The target is the flagellar secretion chaperone FliS.

Target sequence: MSTQAQLRSRYAREAVTTATPAQLVVMLYDRFLKDLSTAETALGSNDIAASHSSLMHAQEIVRELRSSLDTSIWKEGESLARLYDWVLEELMAANLEKDATHVTNARDVMQPLRDTWAEVTRSGITGEK

Starting binder sequence: MSISEVVEELLSALSPSVIKDIRRRVKEAEGREEEVKEEIRREYGDKAAELFMILFFIHKRPKLINQ

A model of the two together, with the target as the first chain:
């Protein structure tokens, strides 16, 4: 709670500072999934520069999600951290091999997680749809 | 901005006995997860159902380490 208030007061990003923690997580996942879509398109058109850039950005998002986990609060956080490590490995392989199959693998894991966090956002803010 | 903050808020809103029951039901919910979620929602409310789904998906995560 105090962390969210601190973020609002210290940053110039007013639109971001009005979001709940769950909304911020969903926004980050949505940026990630958009990067995956861009990467798929770039790989399909053999656009090496675009595929590299989008895959690197997607990896940075996953690293941010992973680094923010506090496994002392909940033990299941360790399982989520290992899932994020696996996703990072898939994205690195997609970039190295220029193979969109790895992007599909990453999406299959991260899309259901995004949908789960989105459900929490709707439930926590009843009637927001 | 963190997933742990979301989970901590849910944990703080629920009694220890409810959280223990949710963890138990996660382990047994495969194939019935939507049904169990709605049972939990009726029994304990929306936040309990949200926690159930988060923990269930993490428990059931696809094919990483424990295949």
């Amino acid at each position: 709670m105090s962390t969210q208030a601190q973020l609002r007061s210290r940053y110039a990003r007013e639109a971001v500072t009005t979001a709940t923690p769950a909304q911020l997580v969903v926004m980050l996942y949505d940026r990630f999934l958009k990067d995956l879509s861009t990467a798929e398109t770039a790989l399909g058109s053999n656009d090496i520069a675009a595929s590299h850039s989008s895959l690197m950005h997607a990896q940075e998002i996953v690293r941010e999600l992973r680094s923010s986990l506090d496994t002392s609060i909940w033990k299941e956080g360790e399982s989520l951290a290992r899932l994020y490590d696996w996703v990072l490995e898939e994205l690195m392989a997609a970039n190295l091999e220029k193979d969109a199959t790895h992007v599909t693998n990453a999406r299959d894991v991260m899309q259901p997680l995004r949908d789960t966090w989105a459900e929490v956002t709707r439930s926590g803010i009843t009637g927001e749809k | 901005m963190s997933i742990s903050e979301v989970v901590e808020e849910l944990l703080s809103a629920l009694s220890p006995s409810v959280i223990k029951d949710i963890r138990r039901r996660v382990k047994e919910a495969e194939g019935r997860e939507e049904e169990v979620k709605e049972e939990i929602r009726r029994e304990y409310g929306d936040k309990a159902a949200e926690l159930f789904m988060i923990l269930f998906f993490i428990h059931k995560r696809p094919k990483l380490i424990n295949q």

All structures and effects on binding described here were predicted computationally, not measured.

## Trial 1: Pro62

Glutamate in place of the binder's Pro62 was predicted to be highly beneficial for binding. Proline, in helix 4, had rested against target Val109. Glutamate instead hydrogen-bonded to Ser79, touched Leu83 and formed a salt bridge with Arg82, while binder Ile65 reached target Trp86. Charge pairing probably helped, as may removing a proline from a helix. This variant became the reference, the design on which further mutations were built and judged.

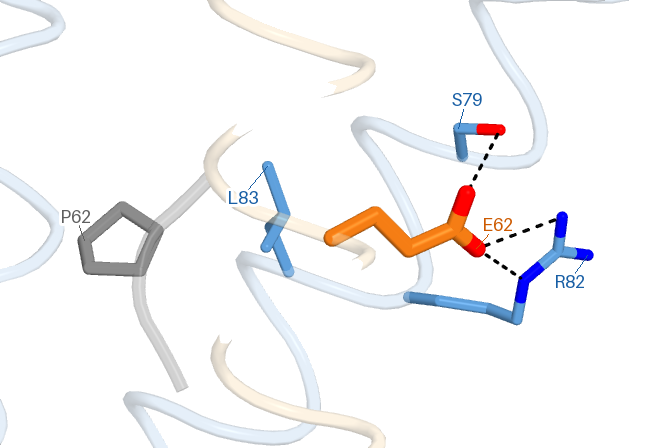
Glutamate (orange) in place of Pro62 (gray) beside target Ser79, Arg82 and Leu83 (blue), with the old binder superposed on the new pose. These views use one predicted model apiece and draw its polar contacts as dashes; a bond that most other predictions lack is treated as absent in the text.

## Trial 2: Val7

Phenylalanine in place of Val7 made a much looser binder than the reference in the prediction. Valine, in helix 1, had leaned on target Trp74. The ring kept that contact and added Trp117, but binder Ser4 lost its hydrogen bond to Trp74. The extra bulk may have disturbed a snug fit.

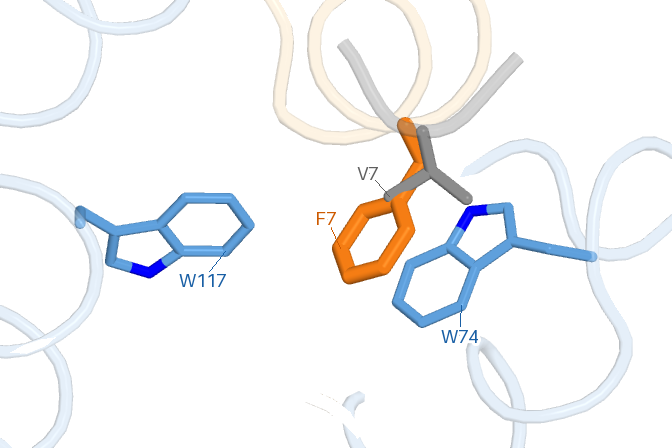
Phenylalanine in place of Val7, with target Trp74 and Trp117.

## Trial 3: Ser4

With tryptophan in place of Ser4, modelled binding ended up far worse. The helix 1 serine had hydrogen-bonded to target Trp74 and the Asp70 backbone. Tryptophan bonded to Ser68 and lay among Leu69, Leu80, Tyr84 and Trp117. Binder Ile3 lost hold of target Leu69 and Trp74, suggesting that the indole competed with its neighbour for the same hydrophobic patch.

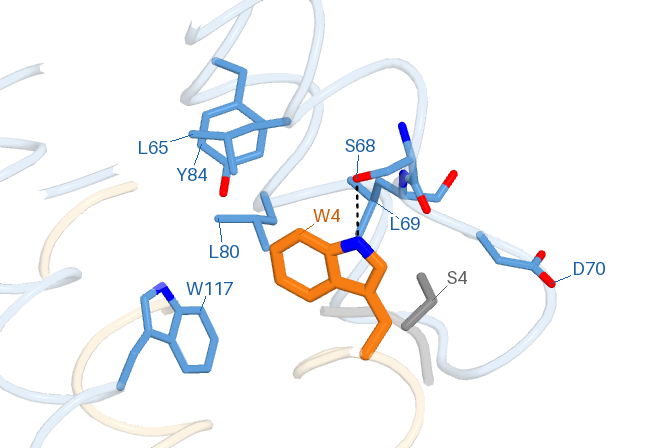
Tryptophan in place of Ser4, with target Ser68, Leu69, Asp70, Leu80, Tyr84 and Trp117.

## Trial 4: Ile54

For tyrosine in place of Ile54, the computed verdict was strongly unfavorable. This helix 4 isoleucine had nestled against target Trp117 and Val120; tyrosine retained both and added Thr116. The contacts alone did not explain the drop, though a long ring with a polar tip may suit this surface poorly.

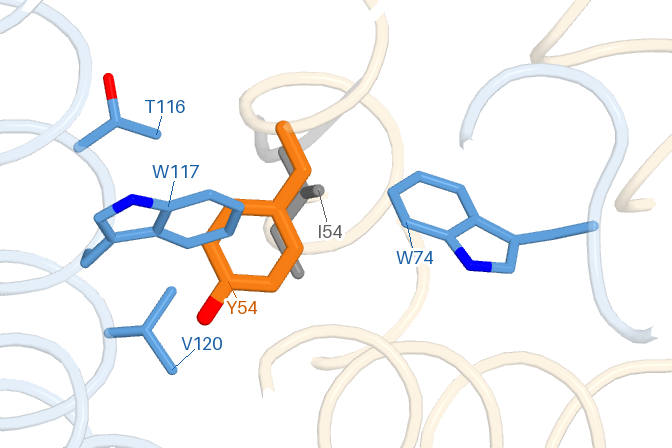
Tyrosine in place of Ile54, with target Trp74, Thr116, Trp117 and Val120.

## Trial 5: Glu50

Taken on its own, leucine in place of Glu50 appeared neutral for predicted binding. Glutamate, in helix 4, had touched target Val120, and leucine extended this to Ser123 and Ile125. The added nonpolar contact brought no clear advantage, so the reference kept glutamate.

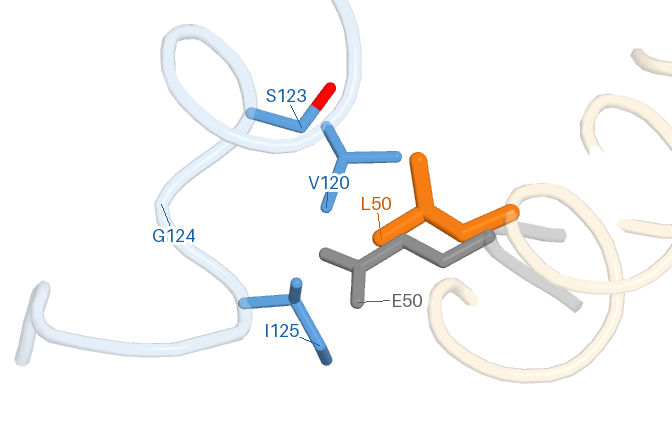
Leucine in place of Glu50, with target Val120, Ser123 and Ile125.

## Trial 6: Ile54

With lysine in place of Ile54, predicted binding was sharply down. The binder could no longer be placed reliably, so no new contacts could be read. Putting a charge where isoleucine had covered target Trp117 and Val120 was presumably costly. Together with the tyrosine result, this pointed to a need for a compact hydrophobic residue.

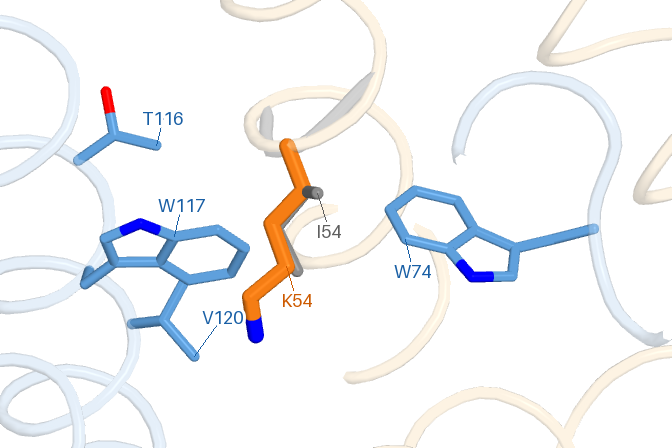
Lysine in place of Ile54, superposed on the reference pose near target Trp74, Thr116, Trp117 and Val120.

## Trial 7: Glu8

Isoleucine in place of Glu8 was predicted to be highly detrimental to binding. The helix 1 glutamate had lain against target Ile73, whereas the variant had no dependable docking position. That modest contact hardly explained the loss; perhaps this position needed to stay polar.

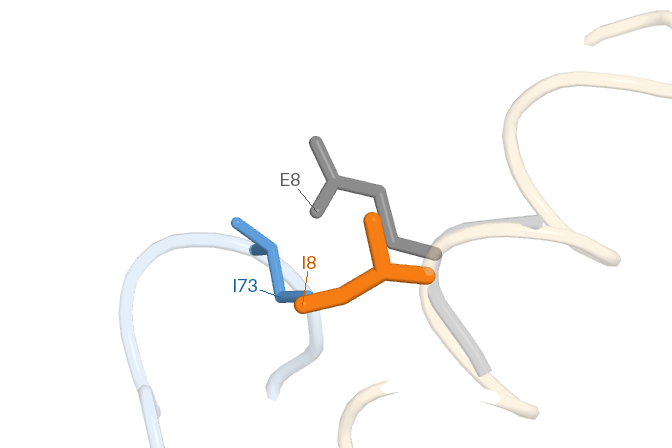
Isoleucine in place of Glu8, superposed on the reference pose near target Ile73.

## Trial 8: Ser4

Asparagine in place of Ser4 gave a binder expected to be much tighter than the reference. It kept the hydrogen bond to the target's Asp70 backbone, gave up the one to Trp74, bonded to the Ser68 backbone and touched Ile73. A small amide plausibly suited this stretch of main chain. Nearby, binder Ser2 and Glu5 reached target Pro21, while binder Ile3 left target Trp74. The mutation was carried forward.

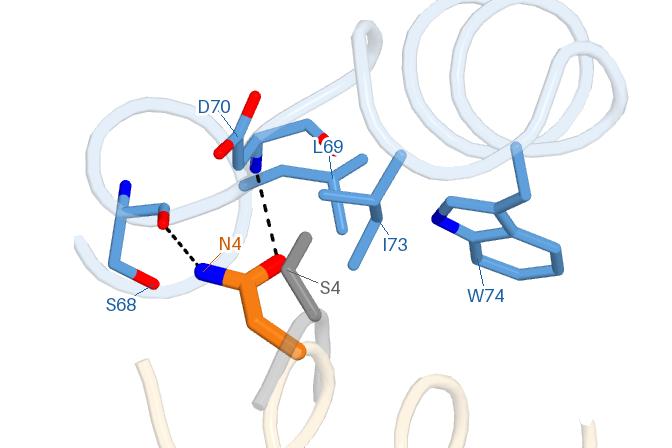
Asparagine in place of Ser4, with target Ser68, Asp70, Ile73 and Trp74.

## Trial 9: Asn4

As for isoleucine in place of Asn4, predicted binding ended up far worse. Isoleucine touched target Leu69 and Asp70, but the backbone hydrogen bonds vanished, and binder Glu8 parted from target Ile73. As with tryptophan, hydrophobic contact seemed a poor substitute for a small polar side chain.

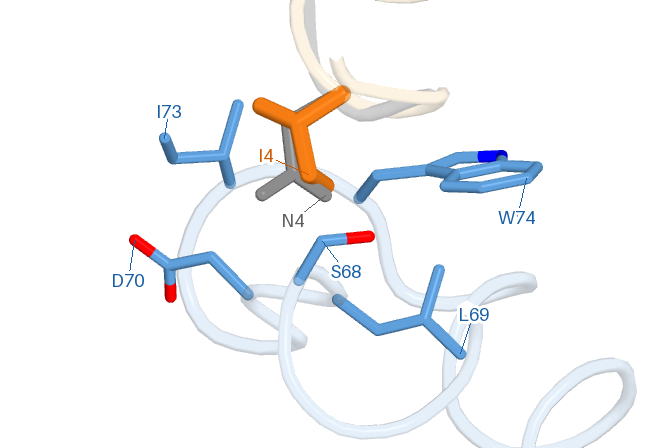
Isoleucine in place of Asn4, with target Ser68, Leu69, Asp70 and Ile73.

## Trial 10: Phe57

Glycine in place of Phe57 was judged favorable for modelled binding. The helix 4 ring had only grazed target Pro112 and Thr116, and glycine lay just within reach of Leu113 and Thr116. Binder Arg61 gained contact with target Leu113 while losing a hydrogen bond to the Asp108 backbone. Removing an underused ring may have let the arginine settle closer, despite glycine's usual cost in a helix. This became the reference.

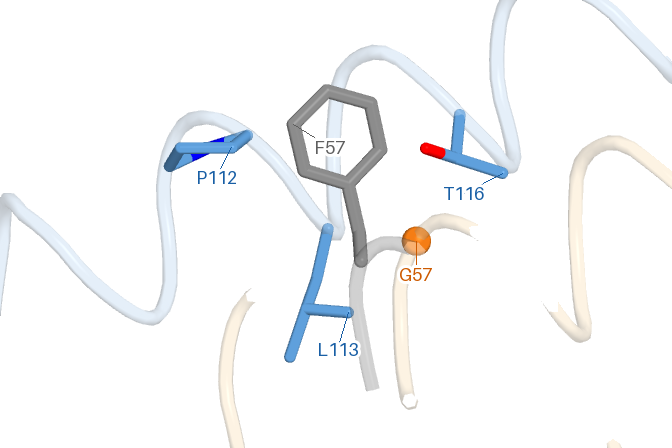
Glycine in place of Phe57, with target Pro112, Leu113 and Thr116.

## Trial 11: Leu11

On its own, isoleucine in place of Leu11 appeared to disfavor predicted binding strongly. Leucine, in helix 1, had merely brushed target Ile73 and Trp74. Isoleucine made no consistent contact, and the binder shifted. Branching next to the backbone may have upset the binder's own packing, though the contacts could not establish this.

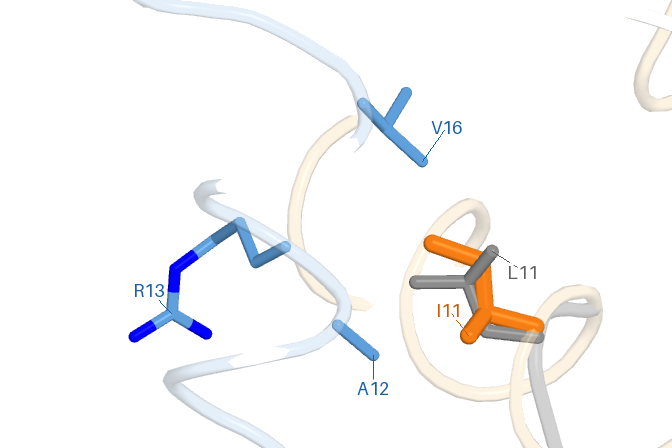
Isoleucine in place of Leu11, with target Ala12, Arg13 and Val16 and the old binder superposed on the new pose.

## Trial 12: Ile65

With tryptophan in place of Ile65, computed binding was down. Isoleucine, in helix 4, had sat against target Leu83 and Trp86. Tryptophan kept Leu83 but exchanged Trp86 for Ser79 and Arg82, the partners of binder Glu62. That more polar surface was probably a poorer home for a large aromatic ring.

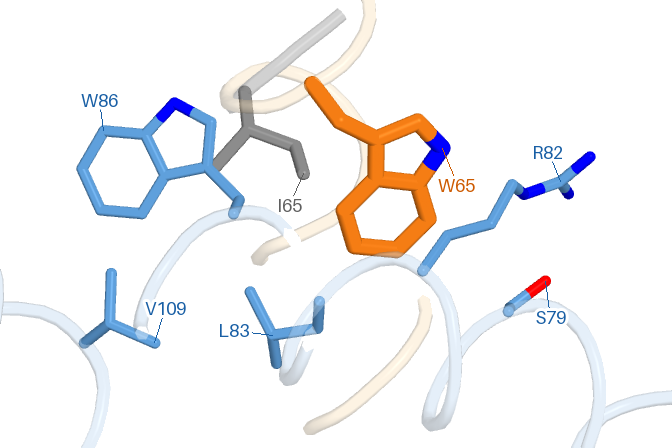
Tryptophan in place of Ile65, with target Ser79, Arg82, Leu83 and Trp86.

## Trial 13: Ile3

As far as predicted binding went, leucine in place of Ile3 was severely detrimental. From helix 1, isoleucine had fitted among target Val25, Leu69, Trp74, Leu80 and Trp117. Leucine touched only Pro21, with the binder docked differently. Since these side chains are isomers, the pocket seemed to select for shape as well as hydrophobicity.

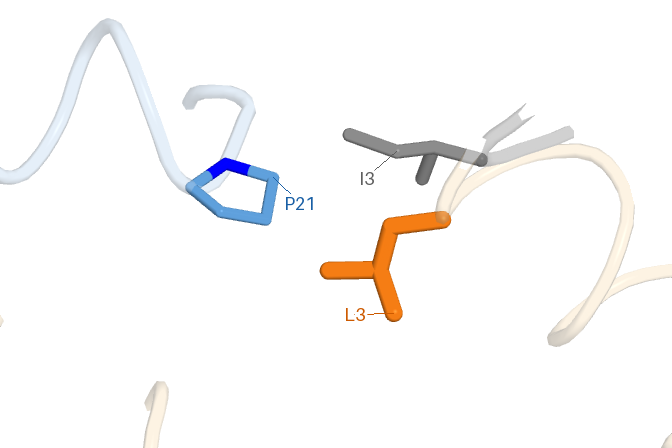
Leucine in place of Ile3, with target Pro21 and the old binder superposed on the new pose.

## Trial 14: Lys37

Threonine in place of Lys37 was expected to make the binder much looser than the reference. Lysine had reached from helix 3 to form a salt bridge with target Glu119. Threonine found no lasting partner, and the binder adopted another pose. A short, neutral side chain could not supply a charge pair that may have helped orient the binder.

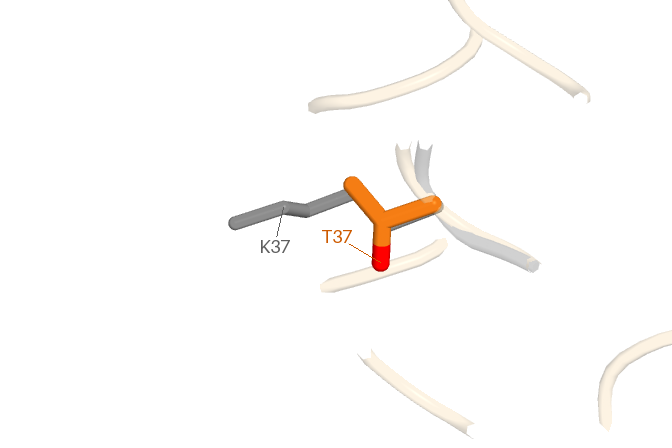
Threonine in place of Lys37, with the old binder superposed on the new pose and no target residue near enough to draw.

## Trial 15: Arg61

With leucine in place of Arg61, the binder ended up far worse in predicted binding. The helix 4 arginine had stretched across target Leu83, Val109, Pro112 and Leu113; the variant yielded no trustworthy pose. Although that patch is nonpolar, leucine may have lacked the reach to span it, or the charge may have mattered.

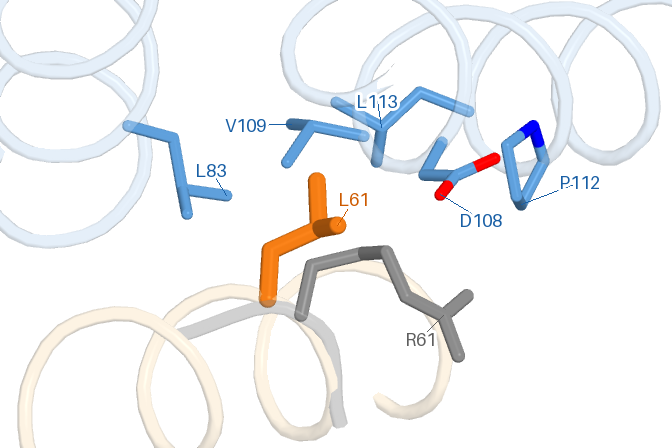
Leucine in place of Arg61, superposed on the reference pose near target Leu83, Asp108, Val109, Pro112 and Leu113.

## Trial 16: Val6

The computed verdict on alanine in place of Val6 was unfavorable. Valine, in helix 1, had met target Pro21, Ala22 and Trp117, and alanine held none of them, presumably being too short. A new hydrogen bond from binder Asn4 to target Trp74 did not make up the difference.

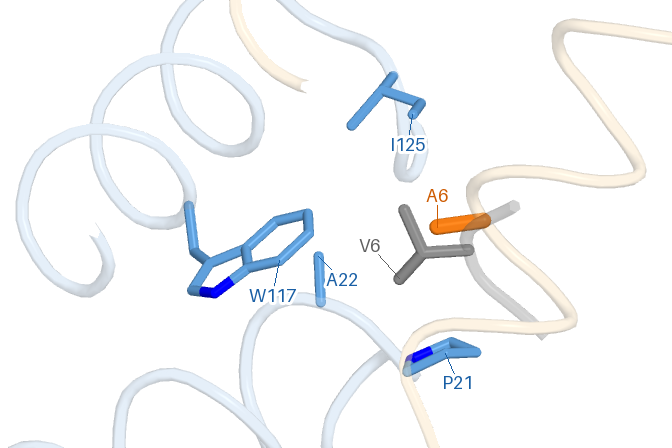
Alanine in place of Val6, with target Pro21, Ala22 and Trp117.

## Trial 17: Val7

By itself, glutamate in place of Val7 appeared to weigh heavily against modelled binding. Valine had rested on target Trp74, while the variant's placement was too uncertain to interpret. A carboxylate probably suited the indole poorly, and the phenylalanine result suggested that size mattered here too.

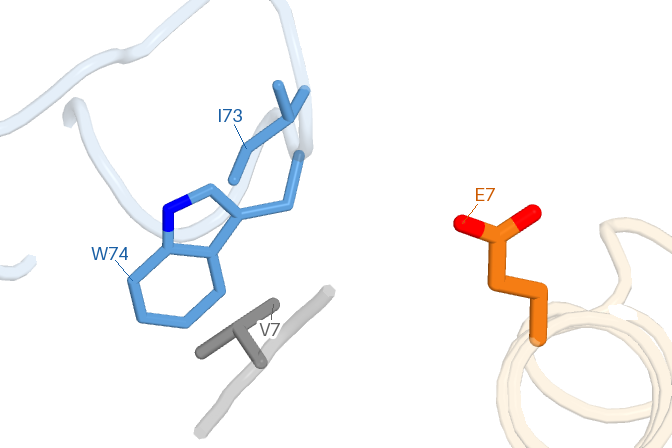
Glutamate in place of Val7, superposed on the reference pose near target Ile73 and Trp74.

## Trial 18: Asp46

With glutamate in place of Asp46, predicted binding was essentially flat. Aspartate, in helix 4, had made no persistent contact, whereas the longer glutamate hydrogen-bonded to target Ser123. Binder Arg23 meanwhile lost its packing against target Glu76, possibly offsetting the gain. The mutation was not kept.

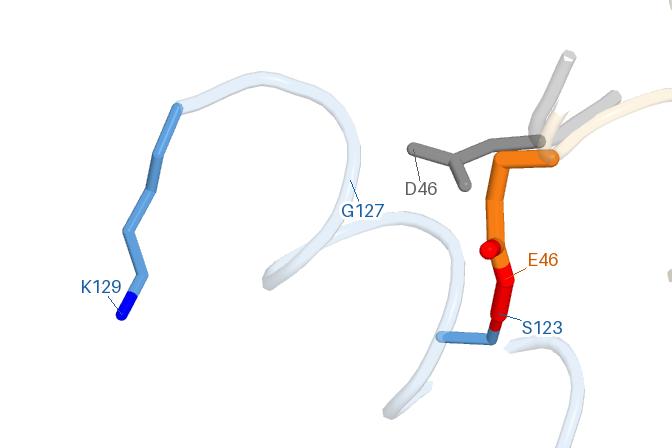
Glutamate in place of Asp46, with target Ser123, Gly127 and Lys129.

## The best design

The top-ranked design carried glutamate in place of Pro62, asparagine in place of Ser4 and glycine in place of Phe57. It was predicted to bind far better than the start, with a confidently modelled interface.

Final sequence: MSINEVVEELLSALSPSVIKDIRRRVKEAEGREEEVKEEIRREYGDKAAELFMILFGIHKREKLINQ

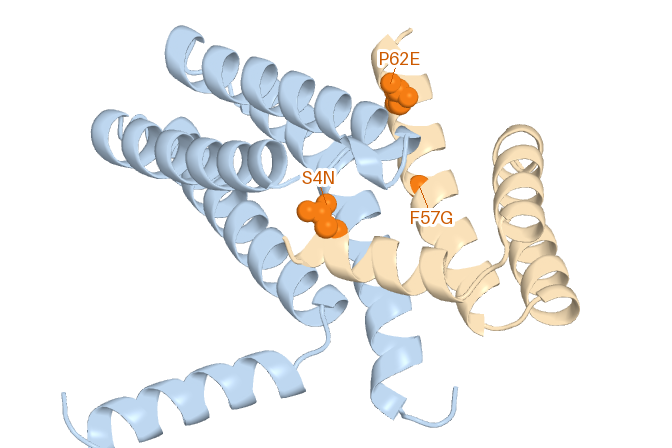
The final complex, with the target pale blue, the binder pale orange and side chains that differ from the start as orange spheres.

## What FliS wants from a binder

The predictions favored closely fitted aliphatic residues on the binder: Ile3 in the target pocket around Leu69, Leu80 and Trp117, Val6 against target Pro21 and Ala22, Val7 on target Trp74, Ile54 over target Trp117 and Val120, and Ile65 beside target Leu83 and Trp86.

Around these, they favored asparagine at binder position 4 for the target's Ser68 and Asp70 backbone, glutamate at 62 for Ser79 and Arg82, and lysine at 37 for Glu119. On the binder, the long Arg61 was preferred to leucine, glycine at 57 was preferred to phenylalanine, and Glu8 and Leu11 were worth retaining despite their light contact.

They disfavored aromatic bulk at positions 4, 7, 54 and 65, charge at 7 and 54, a nonpolar residue at 4, a shorter side chain at 6, and even altered branching at 3. Extra contacts from positions 46 and 50 made little predicted difference, so fit appeared to matter more than added surface.